Substitutions in an antibody Fv against a Sphingobium ferredoxin subunit

The target was the ferredoxin subunit of 3-phenylpropionate/trans-cinnamate dioxygenase from an unclassified Sphingobium.

Target sequence: MSYYGSLGSDSDAGGETVRIRVCDAEEVEVGRYRCFSEGKLSFLLCNVKGVVHAIINECTHMKVPLDGGRQFGKDFICPVHGARFDIASGKALAGAAVARLKTFPATIEGGVVVVELPTAAIGRTD

Starting Fv, with each chain numbered sequentially: VH: QVQLVQSGAEVKKPGASVKVSCKASGYTSRFAVIHWVRQAPGQGLEWMGEIIPGYDIINYNEKFNTRVTMTRDTSTSTVYMELSSLRSEDTAVYYCVLSYLNEDGYNVYYWGQGTTVTVSS VL: DIQLTQSPSFLSASVGDRVTITCSASTSILTIEWYQQKPGKAPKLLIYTTSNLDSGVPSRFSGSGSGTEFTLTISSLQPEDFATYYCHQRNSYPFTFGQGTKLEIK

Predicted structure:
């Protein structure tokens, strides 16, 4: 495994991640979101003014999915109790949410959204 | 459009149970929540719990968890709250409250008309 | 449980007065809701998420605050504002209400 290219992208011992090519950037329209899964992990891609952000698909209040909620500018609103989060940072802004949402690094590379996901969270150990 | 209709007033003796119904119609959200809130005469408001039919989730206020049971009948769009082992302190108006996230991204709230439950010897 | 304590519990004021009601939370919370209740009626939502007016609520109502201290203000009191006002938190289970503030018009 692990020549420089692989070693440069492999995590060190305390937090291995993998880069996943998720979708074409145009599939997530400005001001909209879409739900994706990778292994055990469900997450949302949210387009805020042309920048795509990745957030966990789980409300911190009740551990229910965020999918079915609303993106409103830079904010995401949980469909159940209206917990409100800042998409870029995951910060809880209003409602029943006091804990920050987990976010994942996302970039657009050659017109494709690439996210960096923890191998443990998606169920990978290799 | 949205309507919440509760069952009629009840008079009960201590130790009995009461089951209050709430028929909720005129909405389409599968994420809607039905809450139960009570208000004793001359007192403030007390949240008893909630049922989230789309997830089959029920969250009780721990104060009532052993005495309150919430159920639903999907075919009639009706939610029930049953309070057992009634005491005089349970004399109150019981409200059902519907909440859901509307198309504009705001939670909306609709209150039923209230059901008076009187517990007396 | 998060306790909400309103101040004052009772308030008498004249039409045209500026009225302020406070809600103190026993621990830091993000936001608060405000309800108005008239005798014999179900509560009516006035303010959601601390500062946003519900649909149809007159602009003389406003809300503010953060952390443990929140306020409801009526900038120019009207006769129809005679009611009891409650703050409410949905930050943590169980959801709770303040004890209420009864507002009378002089």
């Amino acid at each position: 495994m692990s020549y420089y290219g692989s070693l440069g992208s492999d995590s060190d011992a305390g937090g291995e991640t993998v880069r996943i090519r998720v979708c074409d950037a145009e599939e997530v329209e400005v001001g909209r979101y879409r739900c994706f899964s990778e292994g055990k992990l469900s997450f949302l891609l949210c387009n805020v003014k042309g920048v795509v952000h990745a957030i966990i698909n789980e409300c911190t209040h009740m551990k229910v999915p965020l999918d079915g909620g609303r993106q409103f500018g830079k904010d995401f609103i949980c469909p159940v109790h209206g917990a409100r989060f800042d998409i870029a940072s995951g910060k809880a802004l209003a409602g029943a949410a006091v804990a920050r949402l987990k976010t994942f690094p996302a970039t657009i590379e050659g017109g494709v959204v690439v996210v960096e996901l923890p191998t443990a969270a998606i169920g990978r150990t290799d | 459009q949205v309507q919440l209709v509760q069952s009629g007033a009840e008079v009960k003796k201590p130790g009995a149970s009461v089951k209050v119904s709430c028929k909720a119609s005129g909405y389409t959200s599968r994420f809607a929540v039905i809450h139960w809130v009570r208000q004793a005469p001359g007192q403030g408001l007390e949240w008893m719990g909630e049922i989230i039919p789309g997830y089959d989730i029920i969250n009780y206020n721990e104060k009532f968890n052993t005495r309150v049971t919430m159920t639903r009948d999907t075919s009639t769009s009706t939610v029930y709250m049953e309070l057992s082992s009634l005491r005089s302190e349970d004399t109150a108006v019981y409200y059902c409250v519907l909440s859901y996230l509307n198309e504009d991204g705001y939670n909306v709230y609709y209150w039923g008309q209230g059901t008076t439950v009187t517990v007396s010897s | 449980d998060i306790q909400l304590t309103q101040s004052p519990s009772f308030l008498s004021a004249s039409v045209g007065d500026r009225v302020t009601i406070t809600c103190s939370a026993s621990t830091s919370i993000l936001t608060i809701e405000w309800y108005q209740q008239k005798p014999g009626k179900a509560p009516k939502l006035l303010i959601y998420t601390t500062s946003n007016l519900d649909s149809g609520v007159p602009s003389r109502f406003s809300g503010s605050g953060s952390g443990t201290e929140f306020t409801l203000t009526i900038s120019s009191l009207q006769p129809e504002d005679f009611a009891t006002y409650y703050c409410h938190q949905r930050n943590s289970y169980p959801f709770t209400f303040g004890q209420g503030t009864k507002l009378e018009i002089k």

All structures and binding effects here were predictions from computer-built interfaces, with nothing measured.

We began with heavy N107->D / light F95->Y, in CDR-H3 and CDR-L3, and this candidate ranked worse than the starting Fv. Heavy N107 had hydrogen-bonded to the backbone of target G82, and light F95 had rested against target H61 and H81. The new Fv could not be placed reliably, so we had no contacts to compare. A charge in place of an amide, or an extra hydroxyl on the ring, might have been responsible. The starting Fv remained the parent sequence.

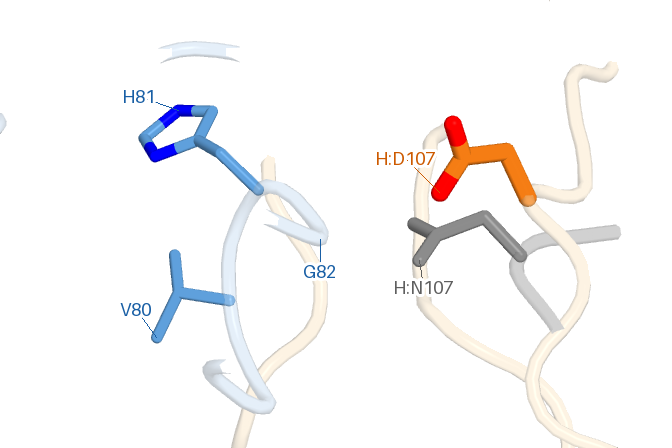
Heavy N107->D near target V80, H81 and G82, with the old side chain gray, the new one orange and target residues blue. Here and below, any dashes link polar atoms that lie close in one sampled model; the description keeps to bonds found in a majority of the models.

Next came heavy Y55->F / light F95->H, in CDR-H2 and CDR-L3, a pair predicted to impair binding. Heavy Y55 had lain against target V64 and P65, whereas phenylalanine kept only P65. At light 95, the smaller, more polar histidine made no lasting contact with the target. Both sites lost packing, so either could have contributed.

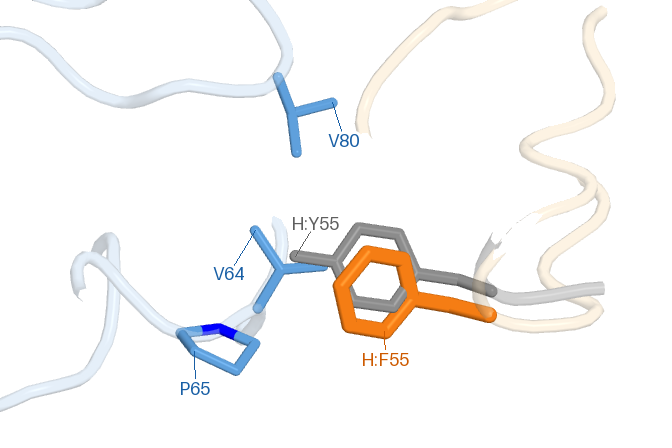
Heavy Y55->F beside target V64, P65 and V80.

With heavy D104->E, in CDR-H3, predicted affinity was essentially unchanged. The aspartate had only grazed target F72, and the longer glutamate found no consistent partner. The hydrogen bond from heavy N107 to target G82 also disappeared, at no evident net cost. We kept the parent sequence.

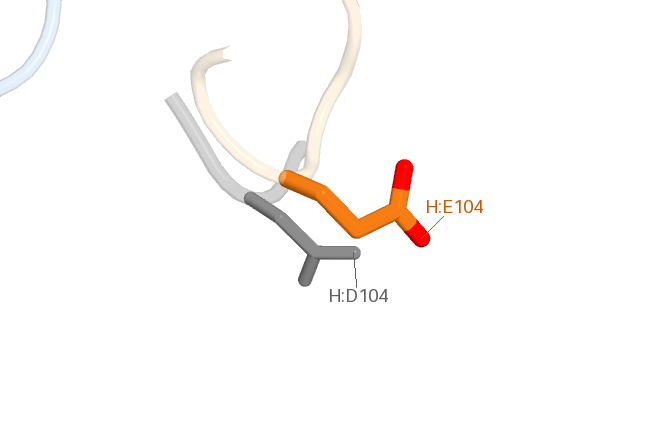
Heavy D104->E, with no target residue near enough to be drawn.

Heavy V33->L / light Y93->V, in CDR-H1 and CDR-L3, was computed to be unfavorable. Leucine retained the contact with target V80 and also reached target H81, but valine gave up the tyrosine's contact with target H61. Meanwhile, heavy I52 and I57 both came away from target M62. Those losses may have outweighed the gain, although we could not assign them to either substitution.

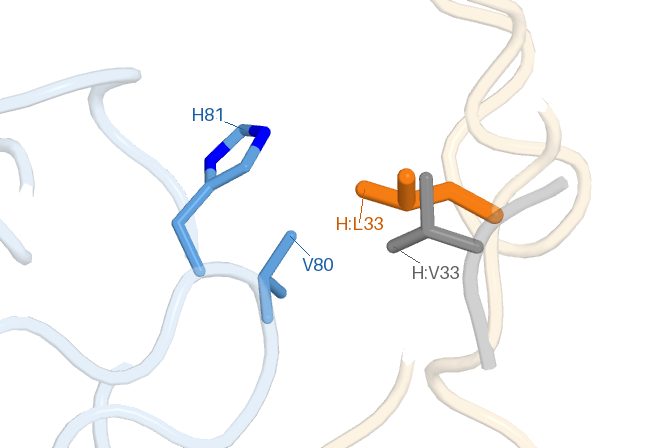
Heavy V33->L beside target V80 and H81.

The following candidate, heavy F31->V / light R90->Y, again in CDR-H1 and CDR-L3, was predicted to stabilize the complex. Valine covered target G68 and P79, as phenylalanine had. Light R90 had hydrogen-bonded to the backbone of target H81; the tyrosine instead lay against target H81 and A96, with a backbone hydrogen bond to target H61. An aromatic ring plausibly suited this patch of histidines and alanine better than a flexible cation.

The surroundings shifted as well. Heavy R30 gained a salt bridge with target D67, heavy Y55 gained a hydrogen bond to that residue's backbone, and light L30 traded target A92 for A96. Heavy I52 and I57 lost target M62 here too, so that loss was evidently affordable. The credit belonged to the pair, and both substitutions entered the parent sequence.

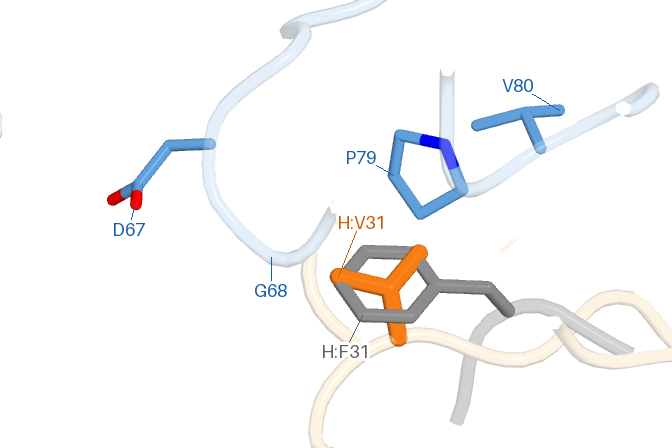
Heavy F31->V among target D67, G68, P79 and V80.

On that background, heavy Y55->H gave higher predicted affinity. Like the tyrosine, histidine sat against target P65 and hydrogen-bonded to the backbone of target D67, so the contacts did not explain the gain. Both rings could offer a polar group, which the earlier phenylalanine lacked, though that substitution was never tested alone. We carried the histidine forward.

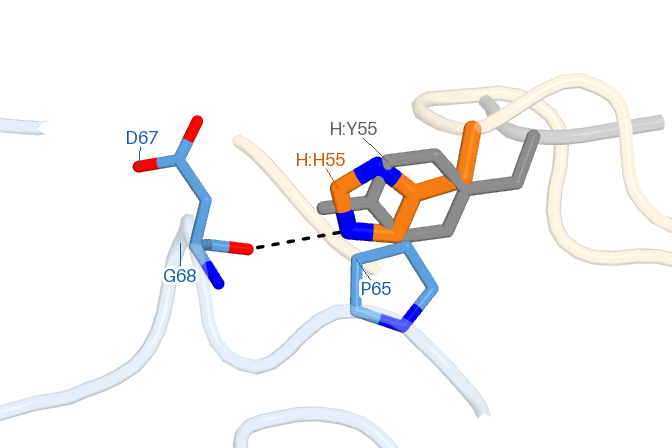
Heavy Y55->H beside target P65, D67 and G68.

Light Y93->N, in CDR-L3, ranked better than the parent sequence. The tyrosine had by then been lying against target M62 and H81, while asparagine merely brushed M62. However, heavy N59 and light F95 now both met that methionine. Removing the bulky ring may have let these neighbors settle around it. Valine had also removed the ring, but with another substitution and in an earlier parent, so we could not say that any small residue would do. The asparagine was retained.

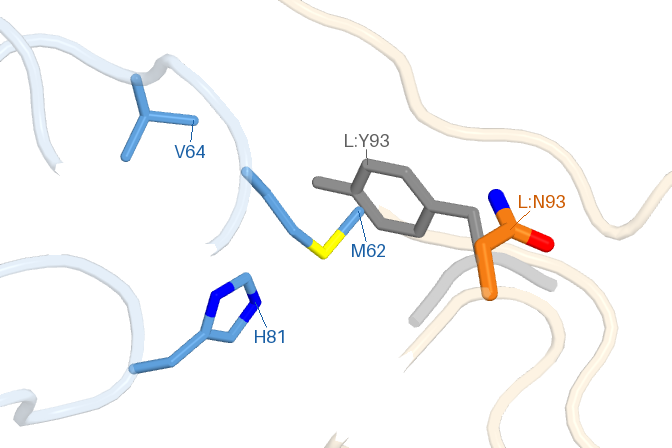
Light Y93->N near target M62, V64 and H81.

Heavy G105->R, in CDR-H3, was computed to be neutral. Glycine had been at the fringe of target F72, I77 and R84, and arginine made real contact with F72 and I77. Perhaps the cost of ordering a long, charged side chain offset the extra packing. The glycine stayed.

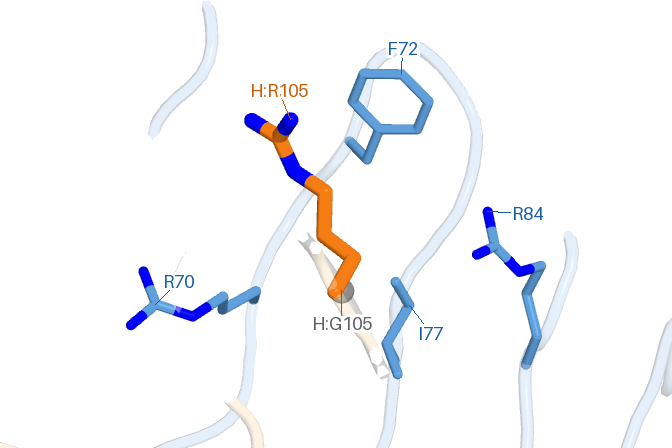
Heavy G105->R among target R70, F72, I77 and R84.

For heavy I52->E / light L30->Q, in CDR-H2 and CDR-L1, predicted affinity was far lower. Heavy I52 had covered target V80, and light L30 had covered target A96 and V98. The Fv now adopted a different pose. The glutamate formed a salt bridge with target K74 but sat near the like charge of target D75. The glutamine lay against target V51, V52 and I108 and hydrogen-bonded to the backbone of target V52 and A106. Making both hydrophobic side chains polar probably undermined the original fit, and the new contacts did not compensate.

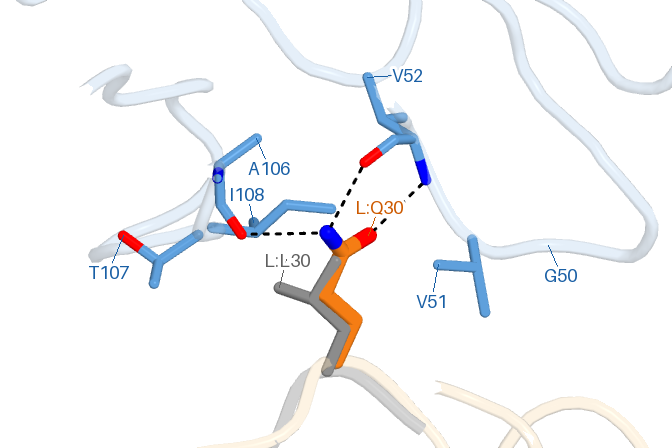
Light L30->Q near target V51, V52, A106 and I108, with the old binder laid onto the new pose.

Light F95->W, by itself, was predicted to impair binding severely. Phenylalanine had fitted against target M62 and H81, and with tryptophan no dependable pose emerged. Tyrosine and histidine had also appeared here in candidates that ranked worse, although with partner substitutions. Taken together, these suggested a site suited to a nonpolar ring of phenylalanine's size, and we left it in place.

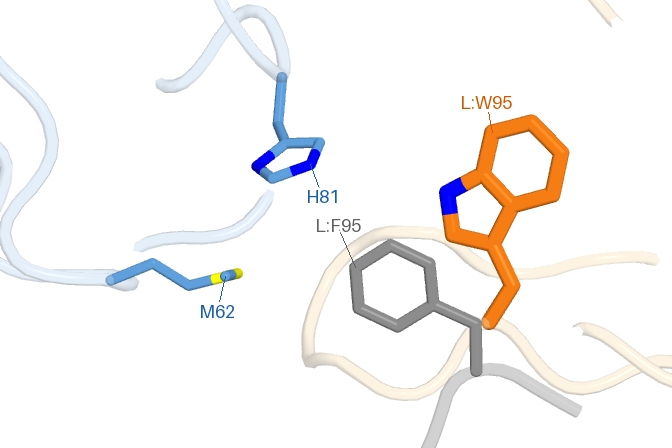
Light F95->W beside target M62 and H81.

Light T31->V, in CDR-L1, ranked about level with the parent sequence. Both similarly shaped side chains rested on target G95 and A96, suggesting that the hydroxyl mattered little. We kept threonine.

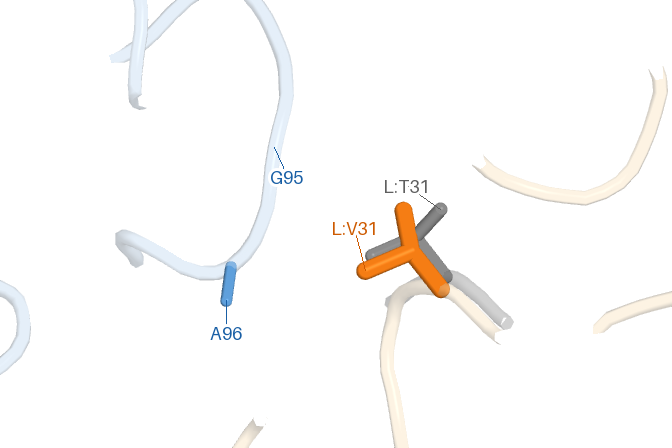
Light T31->V beside target G95 and A96.

Heavy R30->K, in CDR-H1, made no appreciable difference to predicted binding. Arginine's salt bridge with target D67 was lost, and lysine held no stable contact despite its matching charge. The bridge therefore seemed to contribute little, and the parent sequence stood.

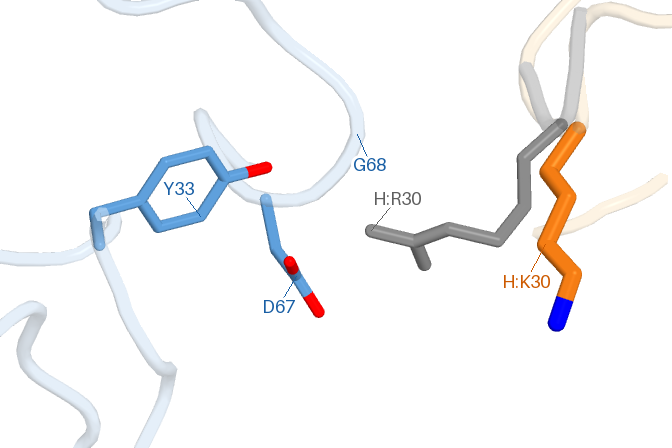
Heavy R30->K near target Y33, D67 and G68.

Light N91->S, in CDR-L3, left predicted affinity much as it was. Serine preserved the backbone hydrogen bond to target H61, as one would expect of a bond that did not need the side chain. Heavy V31 regained contact with target G68, without evident benefit, and serine was not adopted.

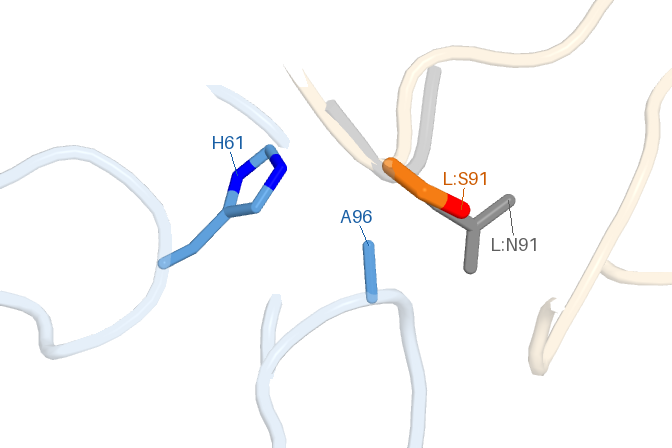
Light N91->S near target H61 and A96.

At the same position, light N91->F was also computed to be neutral. The backbone bond to target H61 persisted, and the ring reached target A96 and V98, while light T31 lost A96. The ring may simply have taken over packing from its neighbor. Asparagine stayed.

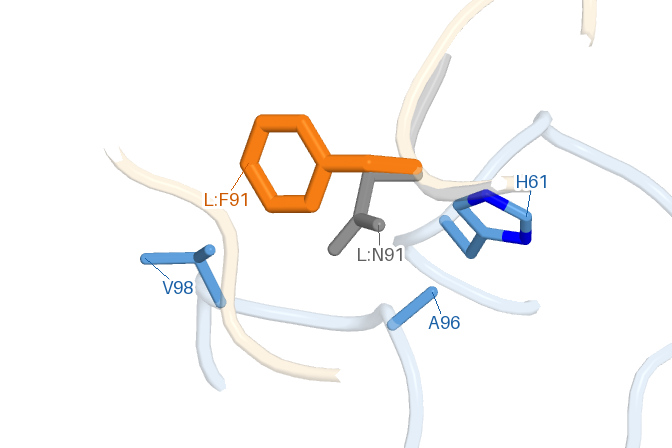
Light N91->F near target H61, A96 and V98.

The best design was thus heavy F31->V / heavy Y55->H / light R90->Y / light Y93->N. It ranked far better than the starting Fv, and its interface was predicted with confidence.

Final sequence: VH: QVQLVQSGAEVKKPGASVKVSCKASGYTSRVAVIHWVRQAPGQGLEWMGEIIPGHDIINYNEKFNTRVTMTRDTSTSTVYMELSSLRSEDTAVYYCVLSYLNEDGYNVYYWGQGTTVTVSS VL: DIQLTQSPSFLSASVGDRVTITCSASTSILTIEWYQQKPGKAPKLLIYTTSNLDSGVPSRFSGSGSGTEFTLTISSLQPEDFATYYCHQYNSNPFTFGQGTKLEIK

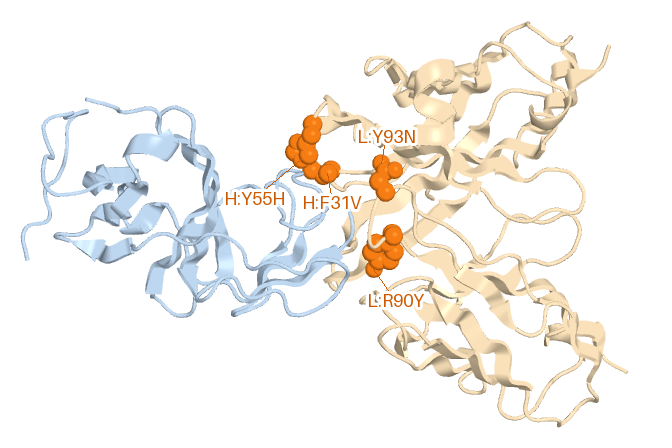
The final complex, with the target pale blue, the Fv pale orange and the side chains that differ from the start as orange spheres.

So what did this target want? The predictions favored aromatic packing around target H81, with phenylalanine at light 95, also meeting target M62, and tyrosine at light 90, adopted together with valine at heavy 31. They favored histidine at heavy 55, against target P65 and the D67 backbone, and asparagine over tyrosine at light 93. Hydrophobic side chains carried much of the remaining modelled interface: heavy V31, V33 and I52 on target P79 and V80, heavy I57 on target V64 and P65, heavy L101 on target G69, R70, I77 and P79, and light L30 on target A96 and V98. Heavy E50 hydrogen-bonded to target H81 throughout the comparison of start and finish, but was never varied.

Heavy 30, 104 and 105 and light 31 and 91 tolerated the substitutions tried, with no predicted reward for extra contacts. Above all, the predictions argued against replacing light F95, particularly with tryptophan, and against making heavy I52 and light L30 polar together.